# Editing a minibinder against a DUF3889 protein

A methionine extends from a helix at the heart of this site, offering a flexible, oily surface beside a strand. The target is a DUF3889 domain-containing protein from Bacillales, and its partner is a helical minibinder of 66 residues.

Target sequence: MRAKAISIFSALLLSLSLTWTMPAAAEPPYAKWGRLAMQQTMQTYPQAKIVDYLHVGRKTKTPTTSEETFKLLLQEGNRVWALLVHIEFETKTEKVIAIRFEETR

Starting binder: SDDERDDENFEKLYALAQDTLADPKSTIKDFKKLLAKMEEIKKTSKKKDLIQQYIEIVKEKLAEMQ

Predicted starting complex, target first:
């Protein structure tokens, strides 16, 4: 049956892949926060287009919270400007506490 | 120039992504075609990180549909 043959090949390929590739679940730790930053920005600035994206970094905000910061370049018609998106979250649970926007040049 | 071509490729991709996301009739097949195009454009783009974040947004939408 094709399903059994496909399963056997999938298991073999997965084991070989582990010798040459990054961990199977590896995306950068900041990836989900970057996605959230973009989604919140699209909701807040629905007429803007995000034309560039930079992960600025993560910092400890309080003893129990962390803050991820992203710099987004937004285009509205002929204007291009920058937005910092700060996401504060509980470090252990990753529950979002606050999202703050800071307009820059 | 390479910069103008990169910008044109991104603009076309953005338009396709926006049209696909906005259309309530878009199918799983449409989103898979969009993802394939996004991966292709990303390979040569100077905006790899930006395109990757858009890819992840489309993947979340696709997962909701499946």
């Amino acid at each position: 049956m094709r399903a059994k043959a496909i399963s056997i090949f999938s298991a073999l390929l997965l084991s070989l892949s582990l010798t040459w590739t990054m961990p199977a679940a590896a995306e950068p730790p900041y990836a989900k926060w970057g996605r959230l930053a973009m989604q919140q920005t699209m909701q807040t600035y629905p007429q803007a287009k995000i034309v560039d994206y930079l992960h600025v970094g993560r910092k400890t905000k309080t003893p129990t919270t962390s803050e991820e910061t992203f710099k987004l370049l937004l285009q509205e018609g002929n204007r291009v400007w920058a937005l910092l998106v700060h996401i504060e979250f509980e470090t252990k649970t990753e529950k979002v506490i606050a999202i703050r926007f800071e307009e820059t040049r | 120039s390479d910069d103008e071509r990169d910008d044109e490729n991104f603009e076309k991709l953005y338009a396709l992504a926006q049209d696909t996301l906005a259309d309530p009739k878009s199918t799983i097949k449409d989103f898979k075609k969009l993802l394939a195009k996004m991966e292709e454009i990303k390979k040569t783009s100077k905006k790899k990180d930006l395109i990757q974040q858009y890819i992840e947004i489309v993947k979340e939408k696709l997962a909701e549909m499946q």

Every structure and outcome here is a computed prediction, with no measured affinity behind it.

At the start, binder helix 3 lies across target M38 and its neighbours, while helix 1 meets target K49 and V51 on the strand. Each design is compared with the reference, the best design so far, which is initially the starting binder.

## Design 1: I57F

Q: Binder I57, in helix 3, rests against target R35, M38 and Q39. How would you describe the impact of I57F on binding?

A: Negative, most likely. No reliable placement emerges, so the new contacts are unknown. A rigid ring may be too bulky for the space isoleucine fills against the target helix.

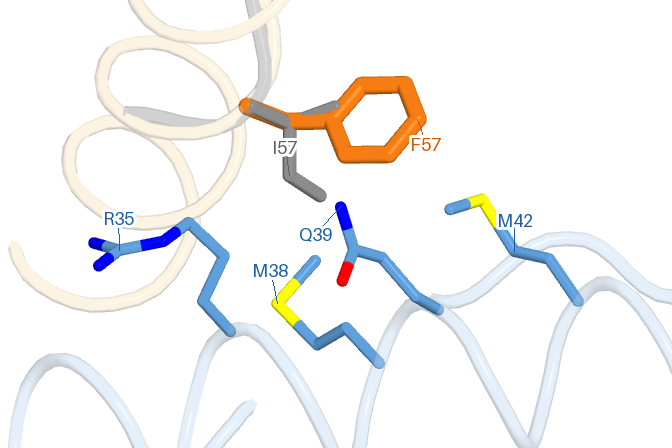
I57F is overlaid on the reference pose near target R35, M38 and Q39, with the old side chain gray, the new one orange and target residues blue. These views use one predicted model apiece and draw its polar contacts as dashes; the discussion ignores those that don't recur across predictions.

## Design 2: L50Y

Q: Binder L50, in helix 3, nestles between target M38 and the strand from I50 to Y53. Is L50Y likely to make the binder stickier toward the target?

A: No, likely less sticky. The modelled complex is uncertain, but a site this enclosed plausibly lacks room for tyrosine's ring and hydroxyl.

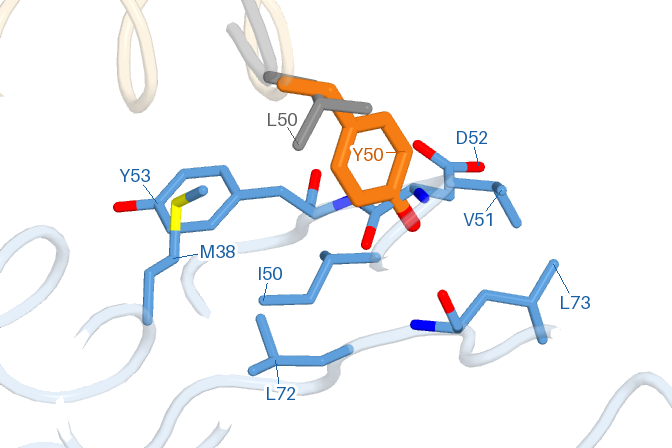
L50Y is overlaid on the reference pose near target M38 and I50 through Y53.

## Design 3: Y14E

Q: Binder Y14, in helix 1, leans on target K49. What would you expect Y14E to do to the strength of binding, if anything?

A: Probably weaken it. The binder finds no convincing position. Although glutamate could pair with lysine, a charge this close to the strand may lose more in contact with water than it gains.

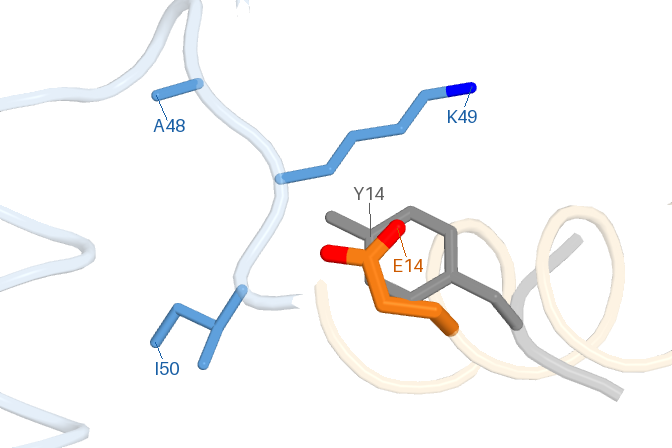
Y14E is shown with target A48, K49 and I50.

## Design 4: Q53Y

Q: Binder Q53, in helix 3, touches target M38 and Y53 and hydrogen bonds to the latter. What does Q53Y do to affinity?

A: It is predicted to reduce it. There is no dependable structure to inspect, though a ring would probably struggle to match the slender glutamine's fit and bonding geometry.

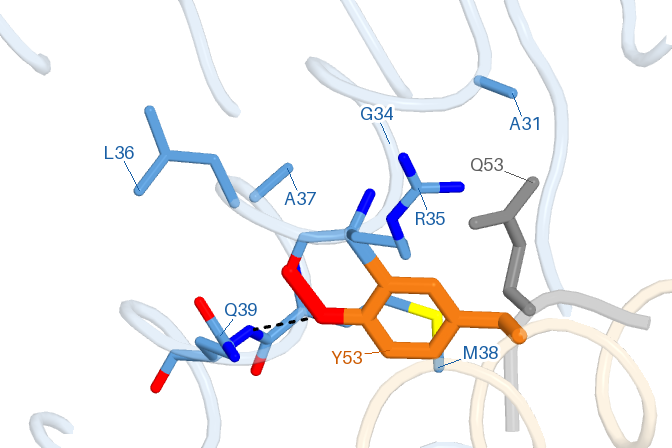
Q53Y is shown with target A31, G34, R35 and M38.

## Design 5: F10W

Q: Binder F10, in helix 1, lies against target K49 and V51. Is binding worse or better with F10W?

A: Worse, by prediction. Where the binder sits becomes unclear. Tryptophan keeps the aromatic character, so its extra width is a possible culprit.

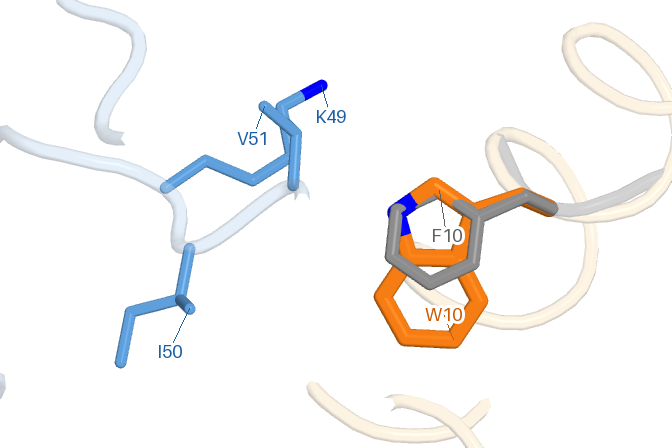
F10W is overlaid on the reference pose beside target K49, I50 and V51.

## Design 6: E60W

Q: Binder E60, in helix 3, lies against target R35, forms a salt bridge with it and hydrogen bonds to target Q39. How would you describe the impact of E60W?

A: Most likely negative for binding. No trustworthy arrangement results. Tryptophan cannot form the salt bridge and may be too large and oily for this polar edge.

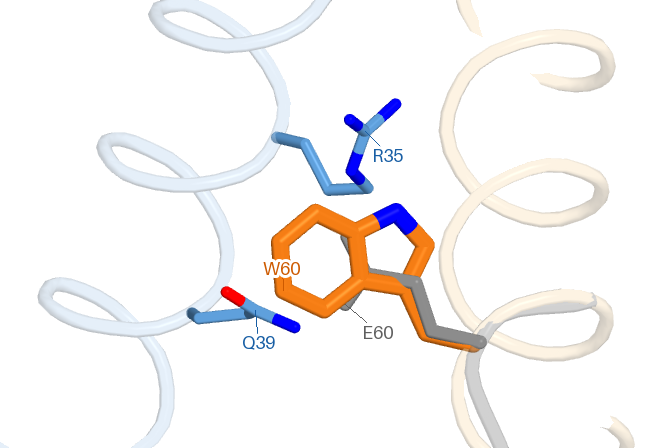
E60W is overlaid on the reference pose beside target R35 and Q39.

## Design 7: I28K

Q: Binder I28, in helix 2, has no consistent contact with the target. Is I28K likely to make the binder stickier?

A: No, likely unchanged. Lysine finds no lasting partner either, presumably because the position lies away from the interface. The starting binder remains the reference.

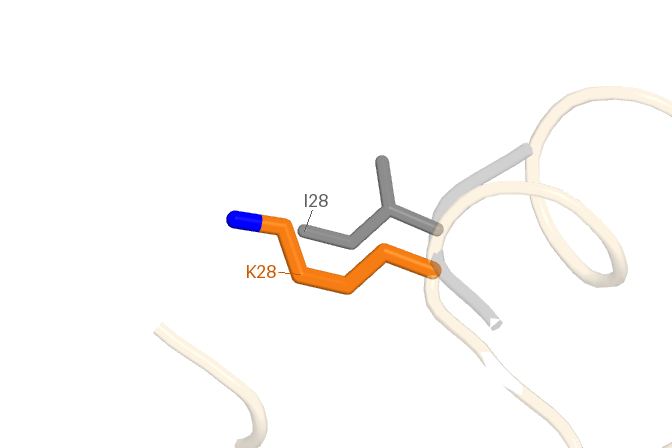
I28K is shown with no target residue close enough to draw.

## Design 8: D49E

Q: Binder D49, in helix 3, only grazes target Y53. What would you expect D49E to do to binding, if anything?

A: Probably strengthen it greatly. E49 hydrogen bonds to target Y30 and lies against both target Y30 and Y53. The charge is the same, so the reach of one extra methylene group seems responsible. D49E joins the reference.

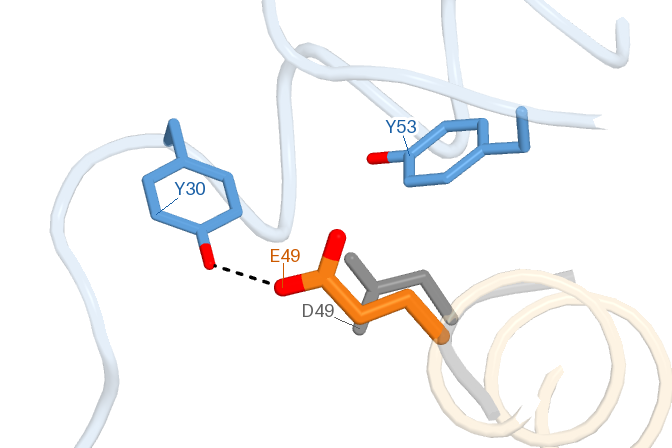
D49E is shown near target Y30 and Y53, with the old binder overlaid on the new pose.

## Design 9: Y54L

Q: Binder Y54, in helix 3, touches target M38 and hydrogen bonds to the backbone of target I50. What does Y54L do to affinity?

A: It lowers the predicted affinity. Leucine touches target M38 and M42, but has no hydroxyl for the backbone bond. The binder shifts, its Y14 takes over that bond, and its E49 loses the bond to target Y30. Y54, which stays, may therefore help keep the binder aligned.

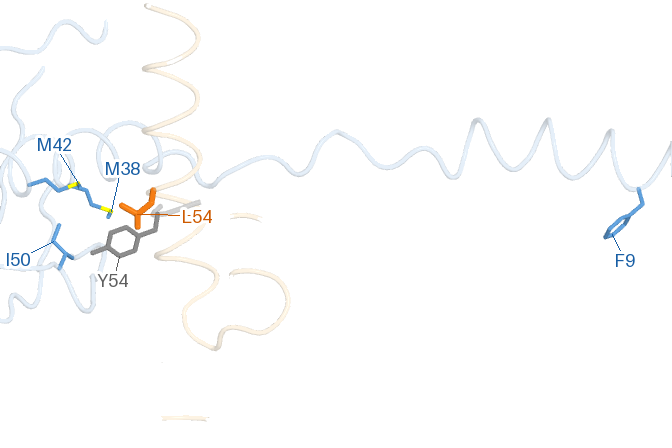
Y54L is shown with target M38, M42 and I50.

## Design 10: E11R

Q: Binder E11, in helix 1, forms a salt bridge with target K49. Is binding worse or better with E11R?

A: Far better, by prediction, although R11 only brushes target V51 and Q75. The binder shifts: its Y14 moves from target K49 to V51, its A15 meets target K49, and its Q18 reaches target M42. Breaking the salt bridge may free helix 1 to settle more favorably. E11R is carried forward with D49E.

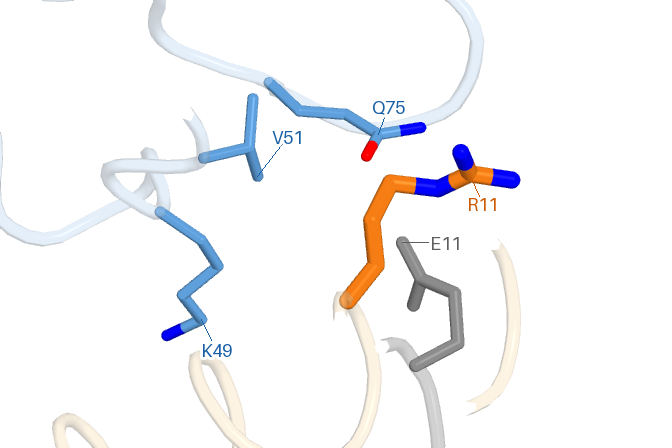
E11R is shown with target K49, V51 and Q75.

## Design 11: L21D

Q: Binder L21, in helix 1, makes glancing contact with target M42. How would you describe the impact of L21D on binding?

A: Strongly negative, most likely. The binder moves, D21 meets target I8 outside the main site, and binder Y14, A15 and Q18 lose their newly gained contacts. Aspartate may be unwelcome near the oily methionine, and it also supports helices less well than leucine.

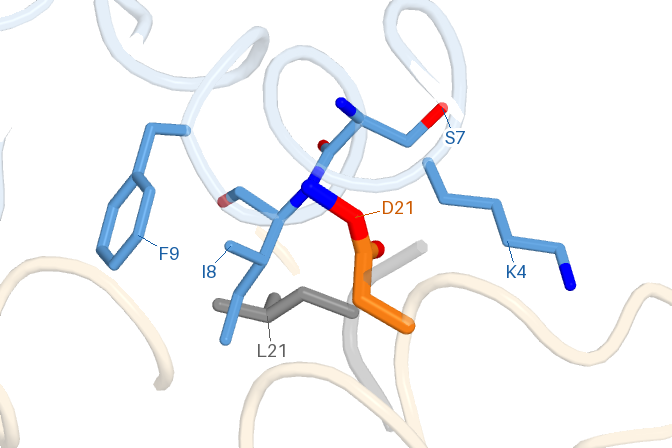
L21D is shown near target K4, S7, I8 and F9, with the old binder overlaid on the new pose.

## Design 12: L50Y

Q: In the current reference, binder L50 contacts target M38, V51, D52 and Y53. Is L50Y likely to make this version stickier?

A: No, likely much less sticky. Again the binder cannot be placed reliably. A loss in both backgrounds supports the idea that this space suits a smaller, nonpolar side chain.

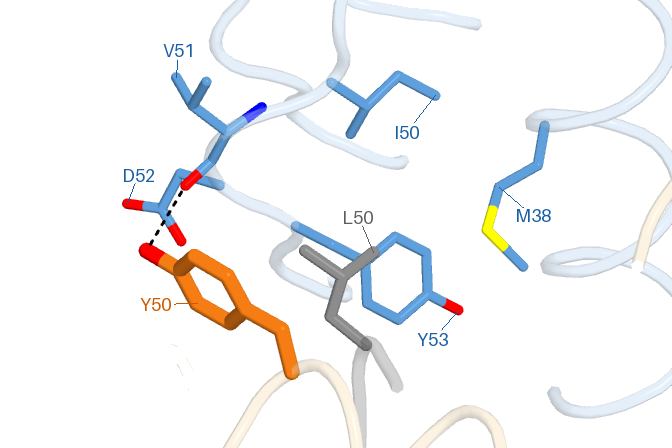
L50Y is shown with target M38 and I50 through Y53.

## Design 13: Y14A

Q: Binder Y14 now rests on target V51. What does Y14A do to affinity?

A: It is expected to raise it. A14 scarcely reaches target I50, but binder F10 now meets target V51, and binder K47, in a loop, hydrogen bonds to that valine's backbone. Alanine may let its neighbours approach the strand without the charge that Y14E brings, though the two edits have different backgrounds. Y14A joins the reference.

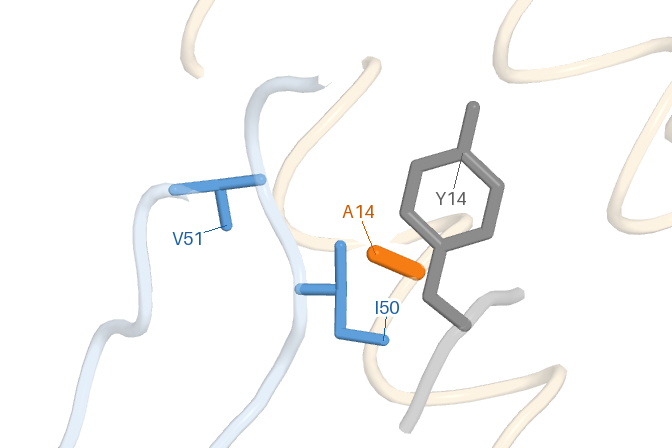
Y14A is shown with target I50 and V51.

## Design 14: L21S

Q: Binder L21 still just skims target M42. Is binding worse or better with L21S?

A: Worse, as modelled. Serine makes no consistent target contact, and binder K47 loses its salt bridge to target D52. Both small polar replacements fare poorly here, suggesting that leucine's oiliness or helix preference matters more than its slight contact implies.

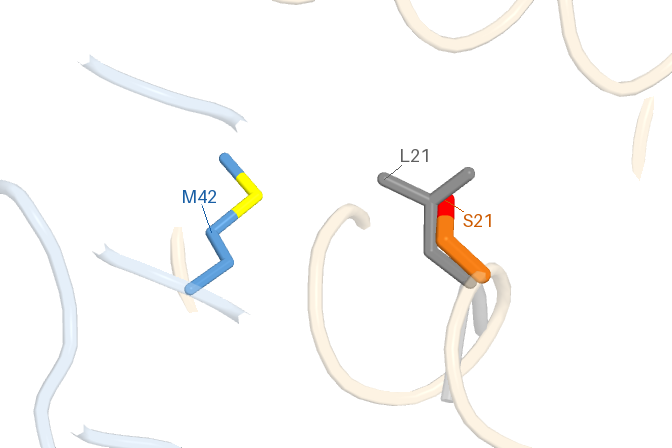
L21S is shown with target M42.

## Design 15: A63K

Q: Binder A63, near the end of helix 3, has no regular target partner. How would you describe the impact of A63K on binding?

A: Negligible, most likely. Lysine gains no partner either. Binder E60 loses its hydrogen bond to target Q39, which suggests that this bond alone matters little. The reference keeps A63.

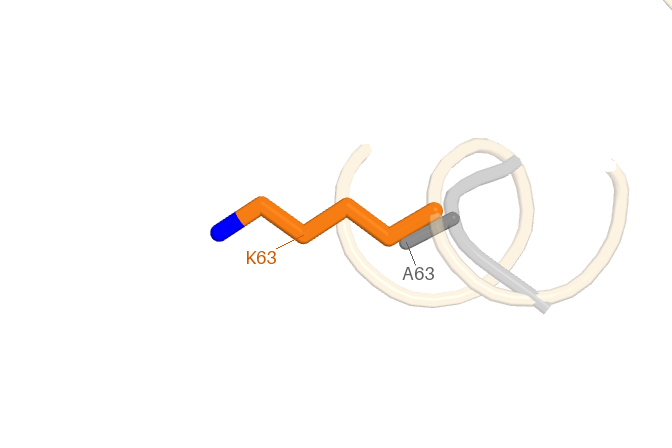
A63K is shown with no target residue close enough to draw.

## Design 16: R11Q

Q: Binder R11 lightly touches target V51 and Q75. Is R11Q likely to make the binder stickier?

A: No, likely unchanged, so R11 stays. Glutamine only brushes target Q75, and its similar showing suggests that E11R helps mainly by removing glutamate. The salt bridge from binder K47 to target D52 disappears here too, so its loss alone probably does not explain L21S.

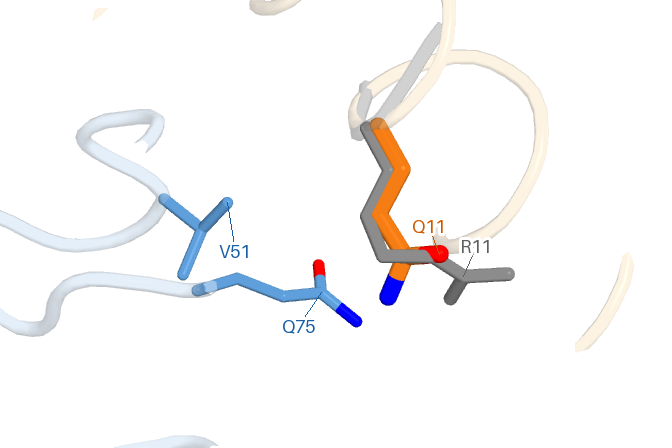
R11Q is shown with target V51 and Q75.

## Design 17: A15E

Q: Binder A15, in helix 1, sits against target K49. What would you expect A15E to do to binding, if anything?

A: Probably nothing. Glutamate hardly touches target K49 and forms no salt bridge, so nearby opposite charges appear to be insufficient by themselves. The reference keeps A15.

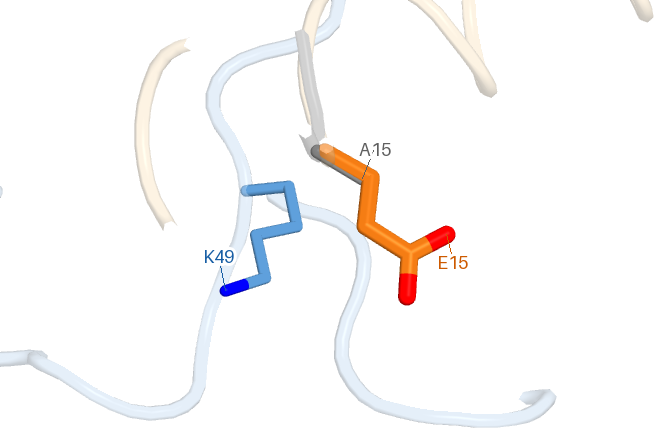
A15E is shown with target K49.

## The final design and what this target wants

The best design overall is design 13, which combines D49E, E11R and Y14A. It is predicted to bind far better than the start, with a confidently modelled interface.

Final binder: SDDERDDENFRKLAALAQDTLADPKSTIKDFKKLLAKMEEIKKTSKKKELIQQYIEIVKEKLAEMQ

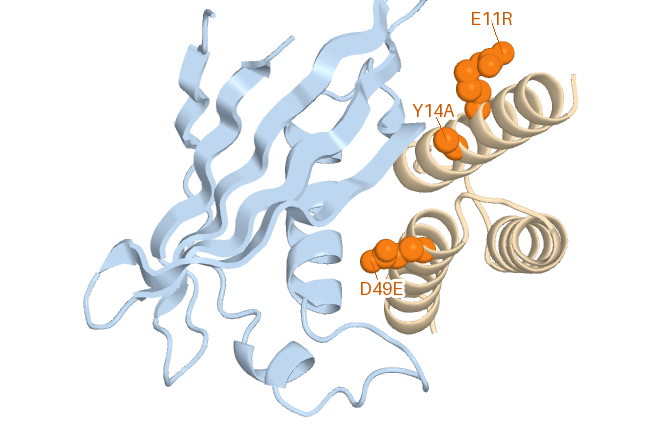
The final complex is shown with the target pale blue, the binder pale orange and the side chains that differ from the start as orange spheres.

The predictions favor a helix 3 that covers target M38 with medium-sized aliphatic side chains, L50 and I57. Around them, they favor hydrogen bonding groups with enough reach: binder E49 to target Y30, binder Q53 to target A31, R35 and Y53, and binder Y54 to the backbone of target I50. At the polar edge, binder position 60 does better with glutamate than tryptophan.

On helix 1, they favor phenylalanine at 10, arginine or glutamine at 11, a small alanine at 14 and an oily leucine at 21. In this arrangement, binder Q18 and K47 bond to the target backbone along and beside the strand, and binder D19 pairs with target K49, though none of these three is tested by an edit.

The predictions argue against aromatic rings at binder positions 50, 53 and 57, a larger ring at 10, leucine at 54, glutamate at 11 or 14, and small polar residues at 21. Adding lysine away from the interface, at 28 or 63, brings no expected gain.